# Nanobody variants against acetolactate synthase

The target is acetolactate synthase from the Telluria group, possibly a single domain of it: MNTEQRTFRLRLDRCSAMDAAEAVLATLRRGGVQLHAMRMAPGVHGMNLDLDVAAEGEDALVLARMRLCNLIGVLKIRVQSRAYAPI

The starting nanobody, numbered sequentially along its chain: EVQLVESGGGLVQPGRSLTLSCAASGFTVSTAPMGWYRQAPGKQRELVAAIIGGRTFYADSVKGRFTISRDNAKNSIYLQMNSLRPEDTALYYCARFGLDSGRGLGLYWGQGTQVTVSS

Folding the sequences together gives this model.
Amino acid sequence: MNTEQRTFRLRLDRCSAMDAAEAVLATLRRGGVQLHAMRMAPGVHGMNLDLDVAAEGEDALVLARMRLCNLIGVLKIRVQSRAYAPI
Amino acid sequence: EVQLVESGGGLVQPGRSLTLSCAASGFTVSTAPMGWYRQAPGKQRELVAAIIGGRTFYADSVKGRFTISRDNAKNSIYLQMNSLRPEDTALYYCARFGLDSGRGLGLYWGQGTQVTVSS
Repeated sequence: MNTEQRTFRLRLDRCSAMDAAEAVLATLRRGGVQLHAMRMAPGVHGMNLDLDVAAEGEDALVLARMRLCNLIGVLKIRVQSRAYAPI
Repeated sequence: EVQLVESGGGLVQPGRSLTLSCAASGFTVSTAPMGWYRQAPGKQRELVAAIIGGRTFYADSVKGRFTISRDNAKNSIYLQMNSLRPEDTALYYCARFGLDSGRGLGLYWGQGTQVTVSS
């Protein structure tokens, strides 16, 4: 059993950021992706949304990434590896 | 040079079947995350099906009707579309994805193949 962890760094359209963030969270939940932390703040080019996420196996996170790519209001997605201390 | 070439689209009647093909060159499909997207006029592009390792995903609107598969010997992926409906009318795209670079929106896309379901 391998729990994979990543930080998804998203740029959201400022005018639709609430709707976009809602769609992002719904997509992650439906995909079995656990949310460990969420940070949302204004940026220069839109709204920044950072999500610390975990899932069983890398494939669940790759699928989540693929589903997020066409959500309305999601302008950019980056995925970074993350090391967590045990909680 | 990475290329993705979709084929198999056409005009079909509701209730019929089509098989779409995506031939890949420049990389090996066997372990690559790949998927099929579709875009109907005036609508946003939708992930229809994905194959990642040995796992598959389907949009709720096509589950039970569409099947994605991989043929490693032909370096190709396929989309078997059964029980086609007019709302399945769209331009269908094959795409290859990755995760770990921090990059990610479909590194490579094909040109698309048109599927039209009409009486």

Every structure and binding effect here is computed rather than measured.

1. What does Gly104→Asp do to the complex, given that this CDR3 glycine's backbone hydrogen-bonds to target Arg65? It is predicted to strengthen it, and the candidate becomes the current lead. Asp104 only grazes target Lys76, Ile77 and Arg78, and binder Leu99 loses packing, so direct contacts don't explain the gain. An acid may simply suit this positively charged strand.

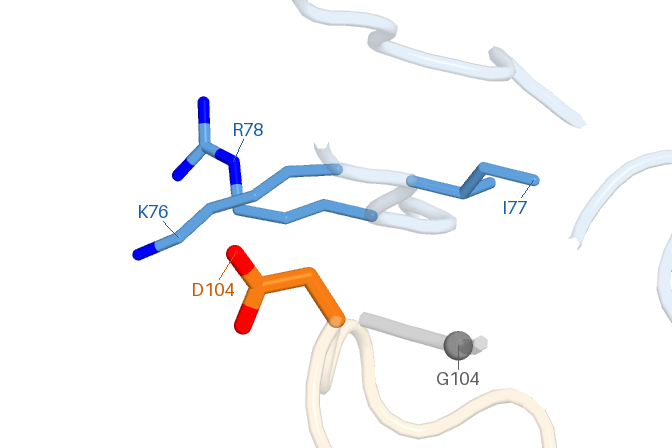
Gly104→Asp, with the old residue gray, the new one orange, and target Lys76, Ile77 and Arg78 blue. Only one of the repeated predictions is pictured each time, with dashes for its possible hydrogen bonds; the description keeps to bonds found in a majority of the models.

2. Would binding stay the same with Ala50→Met + Phe57→Ile + Phe97→Leu? Binder Ala50 rests on target Met66, Phe57 on Leu63, and Phe97 on Met66 and Cys69. No, predicted binding falls sharply. No reliable pose emerges, and no single substitution can be blamed.

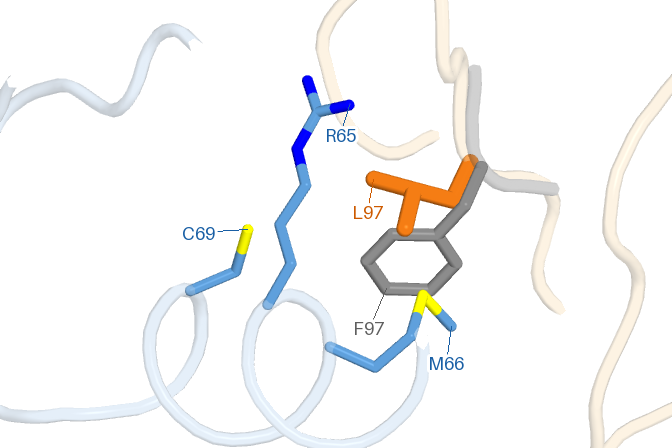
Phe97→Leu with target Arg65, Met66 and Cys69.

3. Binder Gly35 brushes target Met66, Ile52 covers the target helix at Asp59, Val62, Leu63 and Met66, and Gly102 shares a backbone hydrogen bond with target Val79. Does Gly35→Glu + Ile52→Leu + Gly102→Ala undermine the current lead? Yes, severely, by prediction. Crowding is possible, but the pose is too uncertain to show a cause.

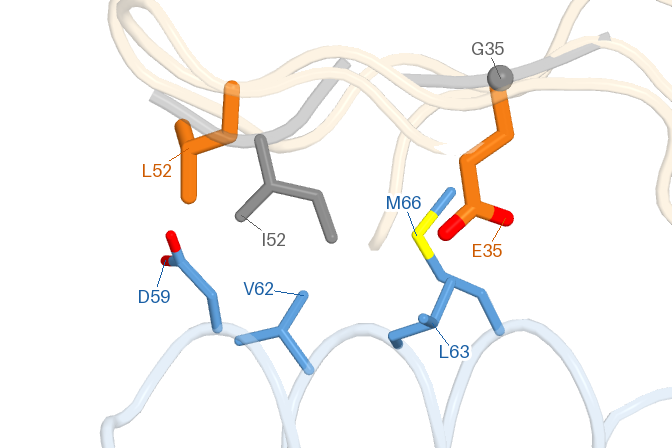
Ile52→Leu and Gly35→Glu, overlaid on the earlier pose, with target Asp59, Val62, Leu63 and Met66.

4. True or false: Gly102→Glu, replacing that partner of target Val79, strengthens binding? False; predicted binding is essentially unchanged. Glu102's backbone bonds to target Arg78 instead, perhaps an even trade.

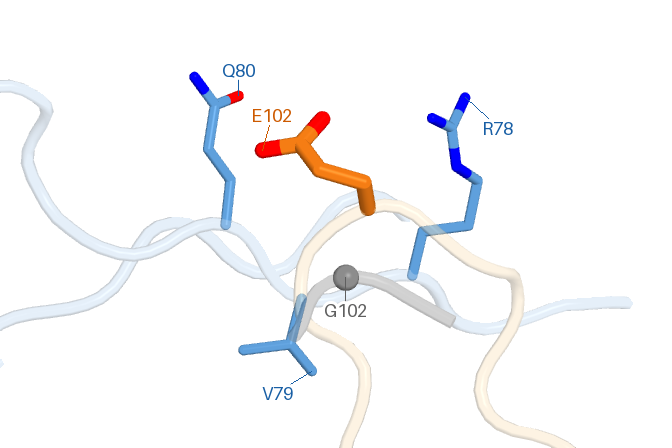
Gly102→Glu with target Arg78, Val79 and Gln80.

5. Binder Ala50 sits on target Met66, while Asp104 skims the strand from target Lys76 to Arg78. Is Ala50→Leu + Asp104→Tyr expected to enhance or reduce affinity? To reduce it greatly. Added bulk or lost charge could be responsible, but there is no dependable pose to consult.

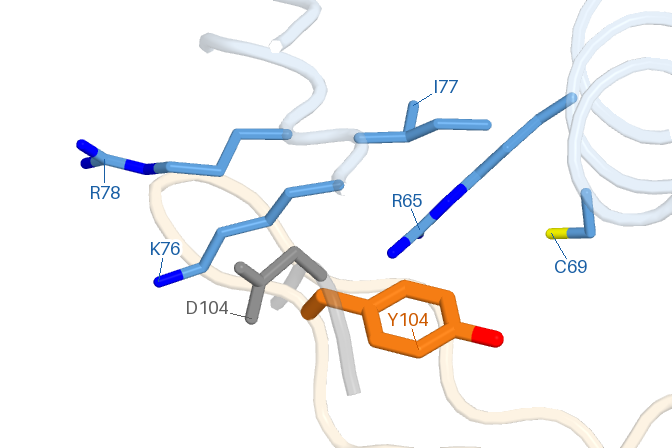
Asp104→Tyr with target Arg65, Cys69, Lys76, Ile77 and Arg78.

6. Binder Leu99 now just reaches target Arg65, and Gly102 still bonds to target Val79. Does binding go down after Leu99→Pro + Gly102→Ser? No, it is predicted to stay level. Neither new residue keeps a consistent contact, suggesting that these positions contribute little.

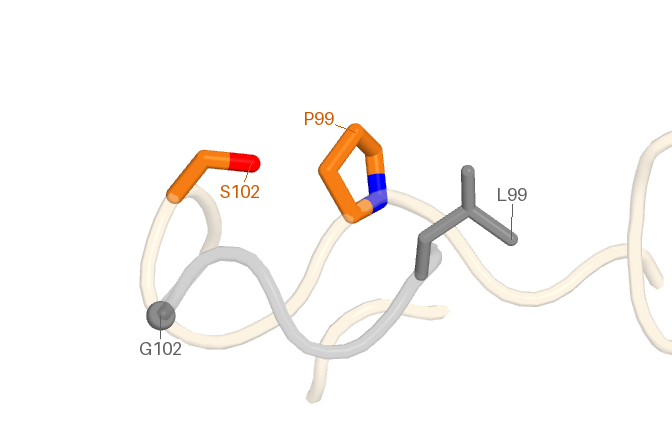
Gly102→Ser and Leu99→Pro, with no target residue close enough to draw.

7. Binder Arg55 forms a salt bridge with target Asp59, Phe97 lies against target Met66 and Cys69, and Arg103 grazes target Ile77, Arg78 and Val79. What does Arg55→Lys + Phe97→Glu + Arg103→Ser do to the complex? It is predicted to strengthen it greatly, and all three enter the current lead. Glu97 forms a salt bridge with target Arg65 and packs against it, Val62 and Met66. Lys55 and Ser103 hold no steady contacts, while binder Asp104 gains a backbone hydrogen bond with target Ile77. Better charge matching near the target's arginines is plausible, though the substitutions share the credit.

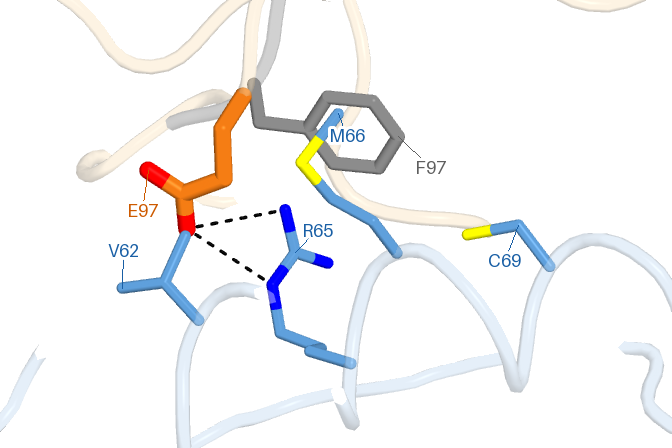
Phe97→Glu with target Val62, Arg65, Met66 and Cys69.

8. Binder Phe57 leans on target Leu63, and Ser103 has no regular partner. If Phe57→Tyr + Ser103→Gly were the only difference, would binding stay the same? No, it is predicted to increase, making this the current lead. Tyr57 keeps Leu63 and adds packing and a hydrogen bond to target Asp59, while Gly103 brushes target Arg78. Tyrosine's hydroxyl may suit this polar edge, but the glycine could also contribute.

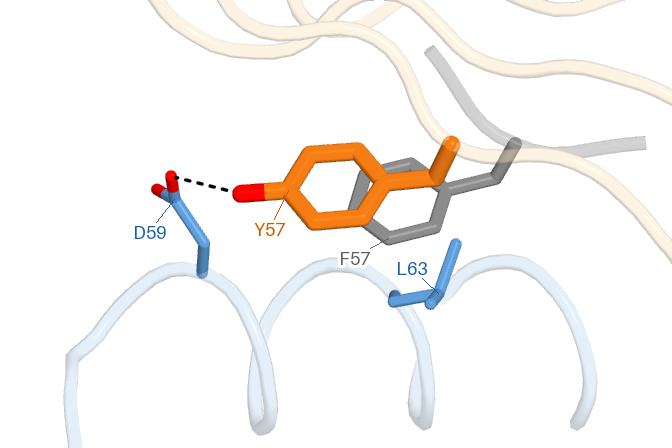
Phe57→Tyr with target Asp59 and Leu63.

9. Does Asp100→Asn, at a residue that only grazes target Lys76, undermine the current lead? Yes, predicted binding weakens. Asn100 makes no lasting contact. The acid may have attracted the target's basic strand from a distance.

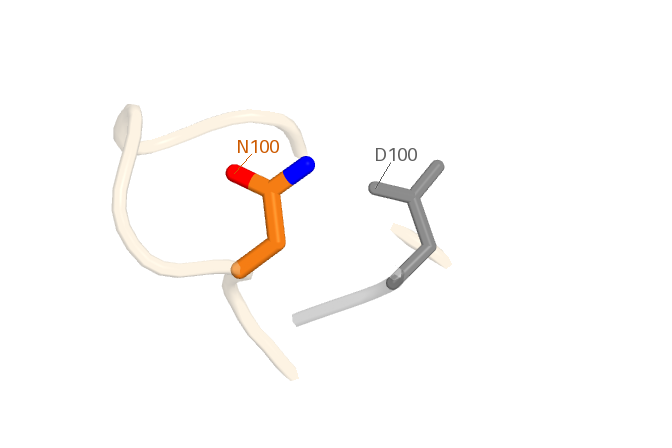
Asp100→Asn, with no target residue close enough to draw.

10. Binder Lys55 brushes target Asp59, while salt bridges link Glu97 to target Arg65 and now Asp104 to target Lys76 and Arg78. True or false: Lys55→Phe + Glu97→Asn + Asp104→Gly strengthens binding? False; predicted binding gets far weaker. The pose shifts, leaving Phe55 on target Leu63, Asn97 on Met66 and Gly104 just reaching Val79. Losing the salt bridges is the likeliest cause, though no substitution is isolated.

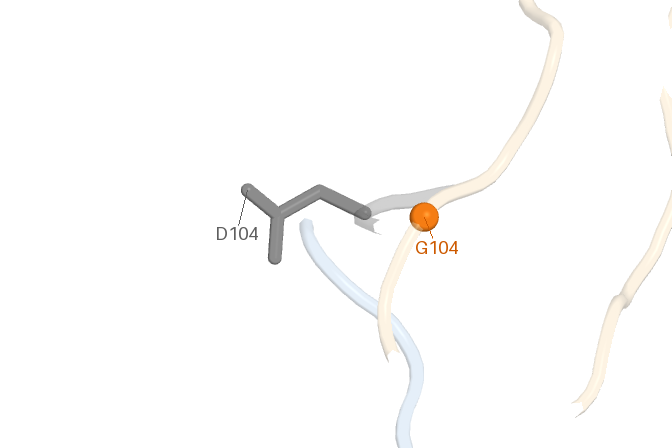
Asp104→Gly, with no target residue close enough to draw.

11. Is Ala50→Met alone, enlarging the residue that rests on target Met66, expected to enhance or reduce affinity? To reduce it sharply. Met50 reaches target Val62, Leu63 and Met66, but binder Ile52 loses its hold on the latter two. The longer side chain seems to displace its neighbor, which fits the poor showing of both earlier candidates with bulk at position 50.

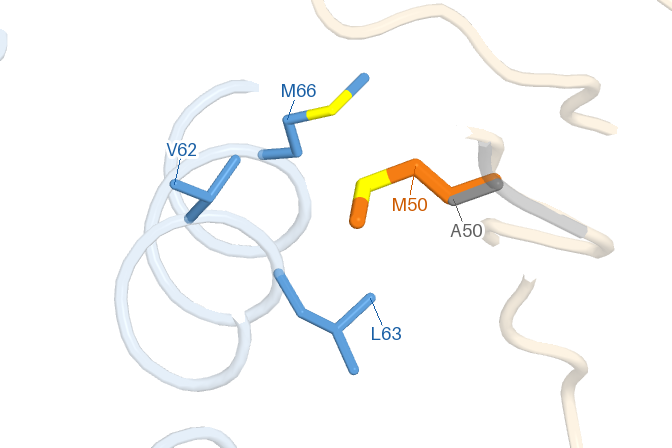
Ala50→Met with target Val62, Leu63 and Met66.

12. Binder Gly103 skims target Arg78, and Leu107 sits against target Cys69 and Asn70. Does binding drop after Gly103→Lys + Leu107→Tyr? Yes, it is predicted to. Lys103's backbone hydrogen-bonds to Arg78, and Tyr107 packs against target Met66 and Cys69 while bonding to the Met66 backbone. A positive charge near Arg78 may outweigh these bonds, although the tyrosine could share the blame.

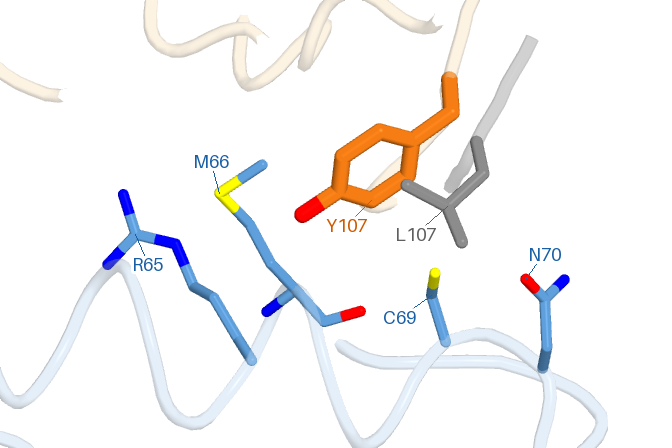
Leu107→Tyr with target Arg65, Met66, Cys69 and Asn70.

13. Does Glu97→Trp + Leu107→Val, replacing the acid paired with target Arg65 and the leucine on target Cys69 and Asn70, undermine the current lead? Yes, predicted binding falls steeply. In a shifted pose, Trp97 covers target Arg65, Met66 and Cys69, and Val107 loses touch. Aromatic packing apparently cannot offset losing both the salt bridge and leucine's reach.

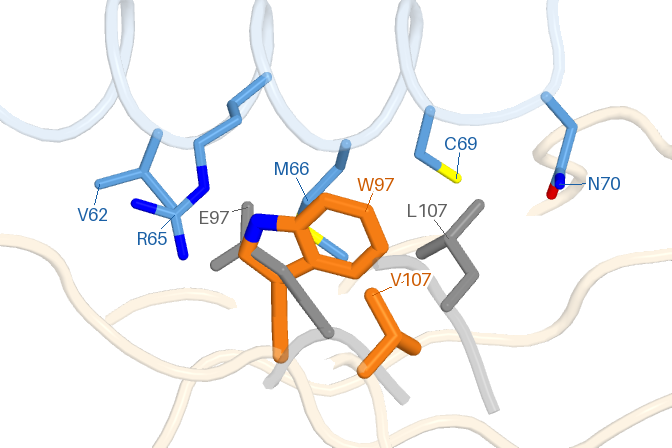
Glu97→Trp and Leu107→Val with target Val62, Arg65, Met66, Cys69 and Asn70.

14. Binder Ile52 spans target Asp59, Val62, Leu63 and Met66. With Ile52→Phe as the only difference, would binding stay the same? Yes, the prediction is about level. Phe52 keeps all but Met66, and binder Lys55 gains a salt bridge to Asp59. There seems to be room for a larger hydrophobic residue here, but the current lead keeps isoleucine.

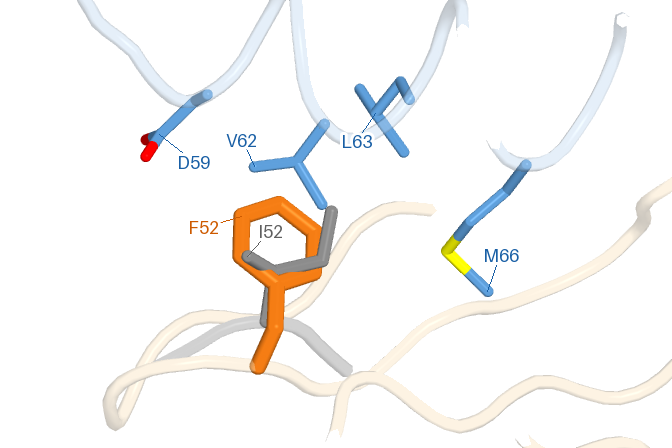
Ile52→Phe with target Asp59, Val62, Leu63 and Met66.

15. Alongside Ile52 on that helix, binder Pro33 contacts target Val62 and Met66, and Lys55 grazes target Asp59. Does Pro33→Val + Ile52→Gly + Lys55→Gly undermine the current lead? Yes, the predicted loss is large. Val33 retains proline's partners, but neither glycine stays in contact. Removing Ile52's broad packing is the probable cost, though it is not tested alone.

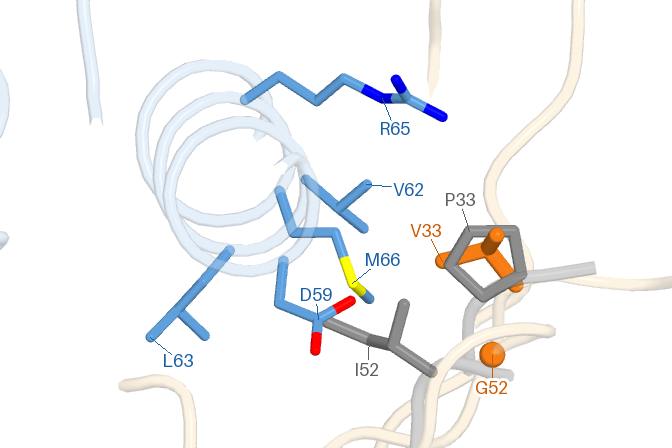
Ile52→Gly and Pro33→Val with target Asp59, Val62, Leu63, Arg65 and Met66.

16. True or false: Lys55→Gly + Gly106→Val, at residues lightly touching target Asp59 and Cys69 respectively, strengthens binding? False; predicted binding hardly moves. Neither replacement holds a contact. Lys55 looks dispensable, which points to positions 52 or 33 for the previous candidate's loss.

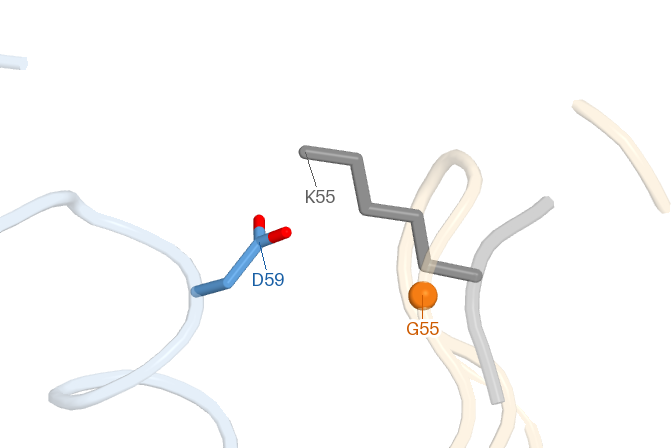
Lys55→Gly with target Asp59.

17. Is Leu107→Phe, at the residue lying on target Cys69 and Asn70, expected to enhance or reduce affinity? Neither. Phe107 keeps Cys69 and trades Asn70 for target Met66. A ring appears acceptable here, hinting that candidate 12 suffers from its lysine or its tyrosine hydroxyl.

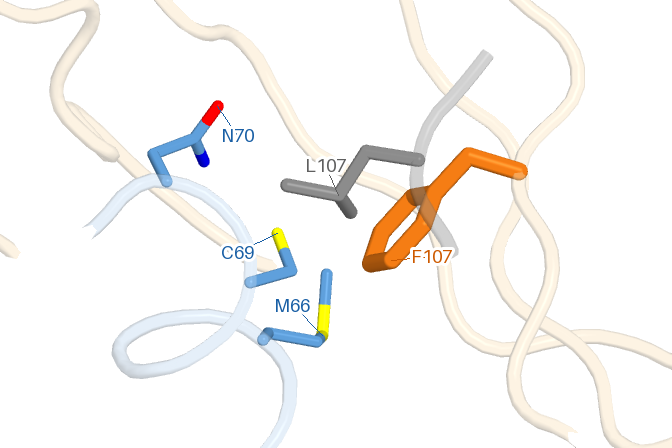
Leu107→Phe with target Met66, Cys69 and Asn70.

Candidate 8 is the best overall, with predicted binding far stronger than the start's. It carries Arg55→Lys + Phe57→Tyr + Phe97→Glu + Arg103→Gly + Gly104→Asp.

Its sequence: EVQLVESGGGLVQPGRSLTLSCAASGFTVSTAPMGWYRQAPGKQRELVAAIIGGKTYYADSVKGRFTISRDNAKNSIYLQMNSLRPEDTALYYCAREGLDSGGDLGLYWGQGTQVTVSS

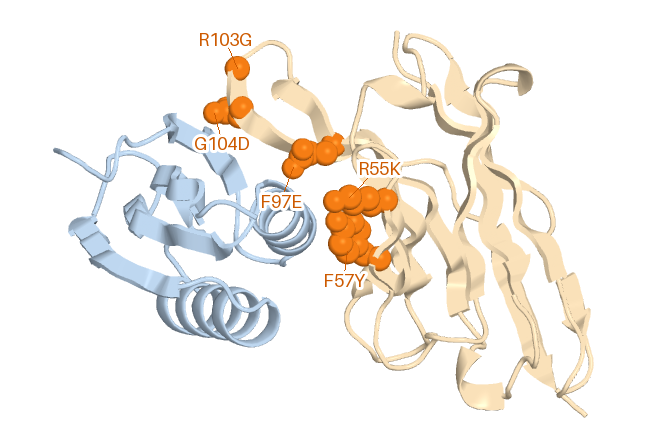
The final complex, with the target pale blue, the binder pale orange, and side chains that differ from the start as orange spheres.

Against this target, the predictions favor fitted hydrophobic packing on the helix and acids facing the basic residues beside it. Binder Pro33, Ala50, Ile52 and Tyr57 cover the patch formed by target Val62, Leu63 and Met66. Position 50 does best small, 52 with a substantial hydrophobic side chain such as isoleucine or phenylalanine, and 57 with a ring that can also hydrogen-bond to target Asp59.

The favored charges are binder Glu97 against target Arg65, Asp104 against target Lys76 and Arg78, and Asp100 nearby. Binder Tyr37, Arg45, Leu47, Leu105 and Leu107 complete the modelled interface around target Arg67, Cys69, Asn70 and Ile77, with phenylalanine also accepted at 107.

Binder positions 55, 99, 102 and 106 appear tolerant. The predictions argue against bulk at 50, stripping the side chain from 52, neutralizing the CDR3 acids and, more tentatively, placing a positive charge at 103.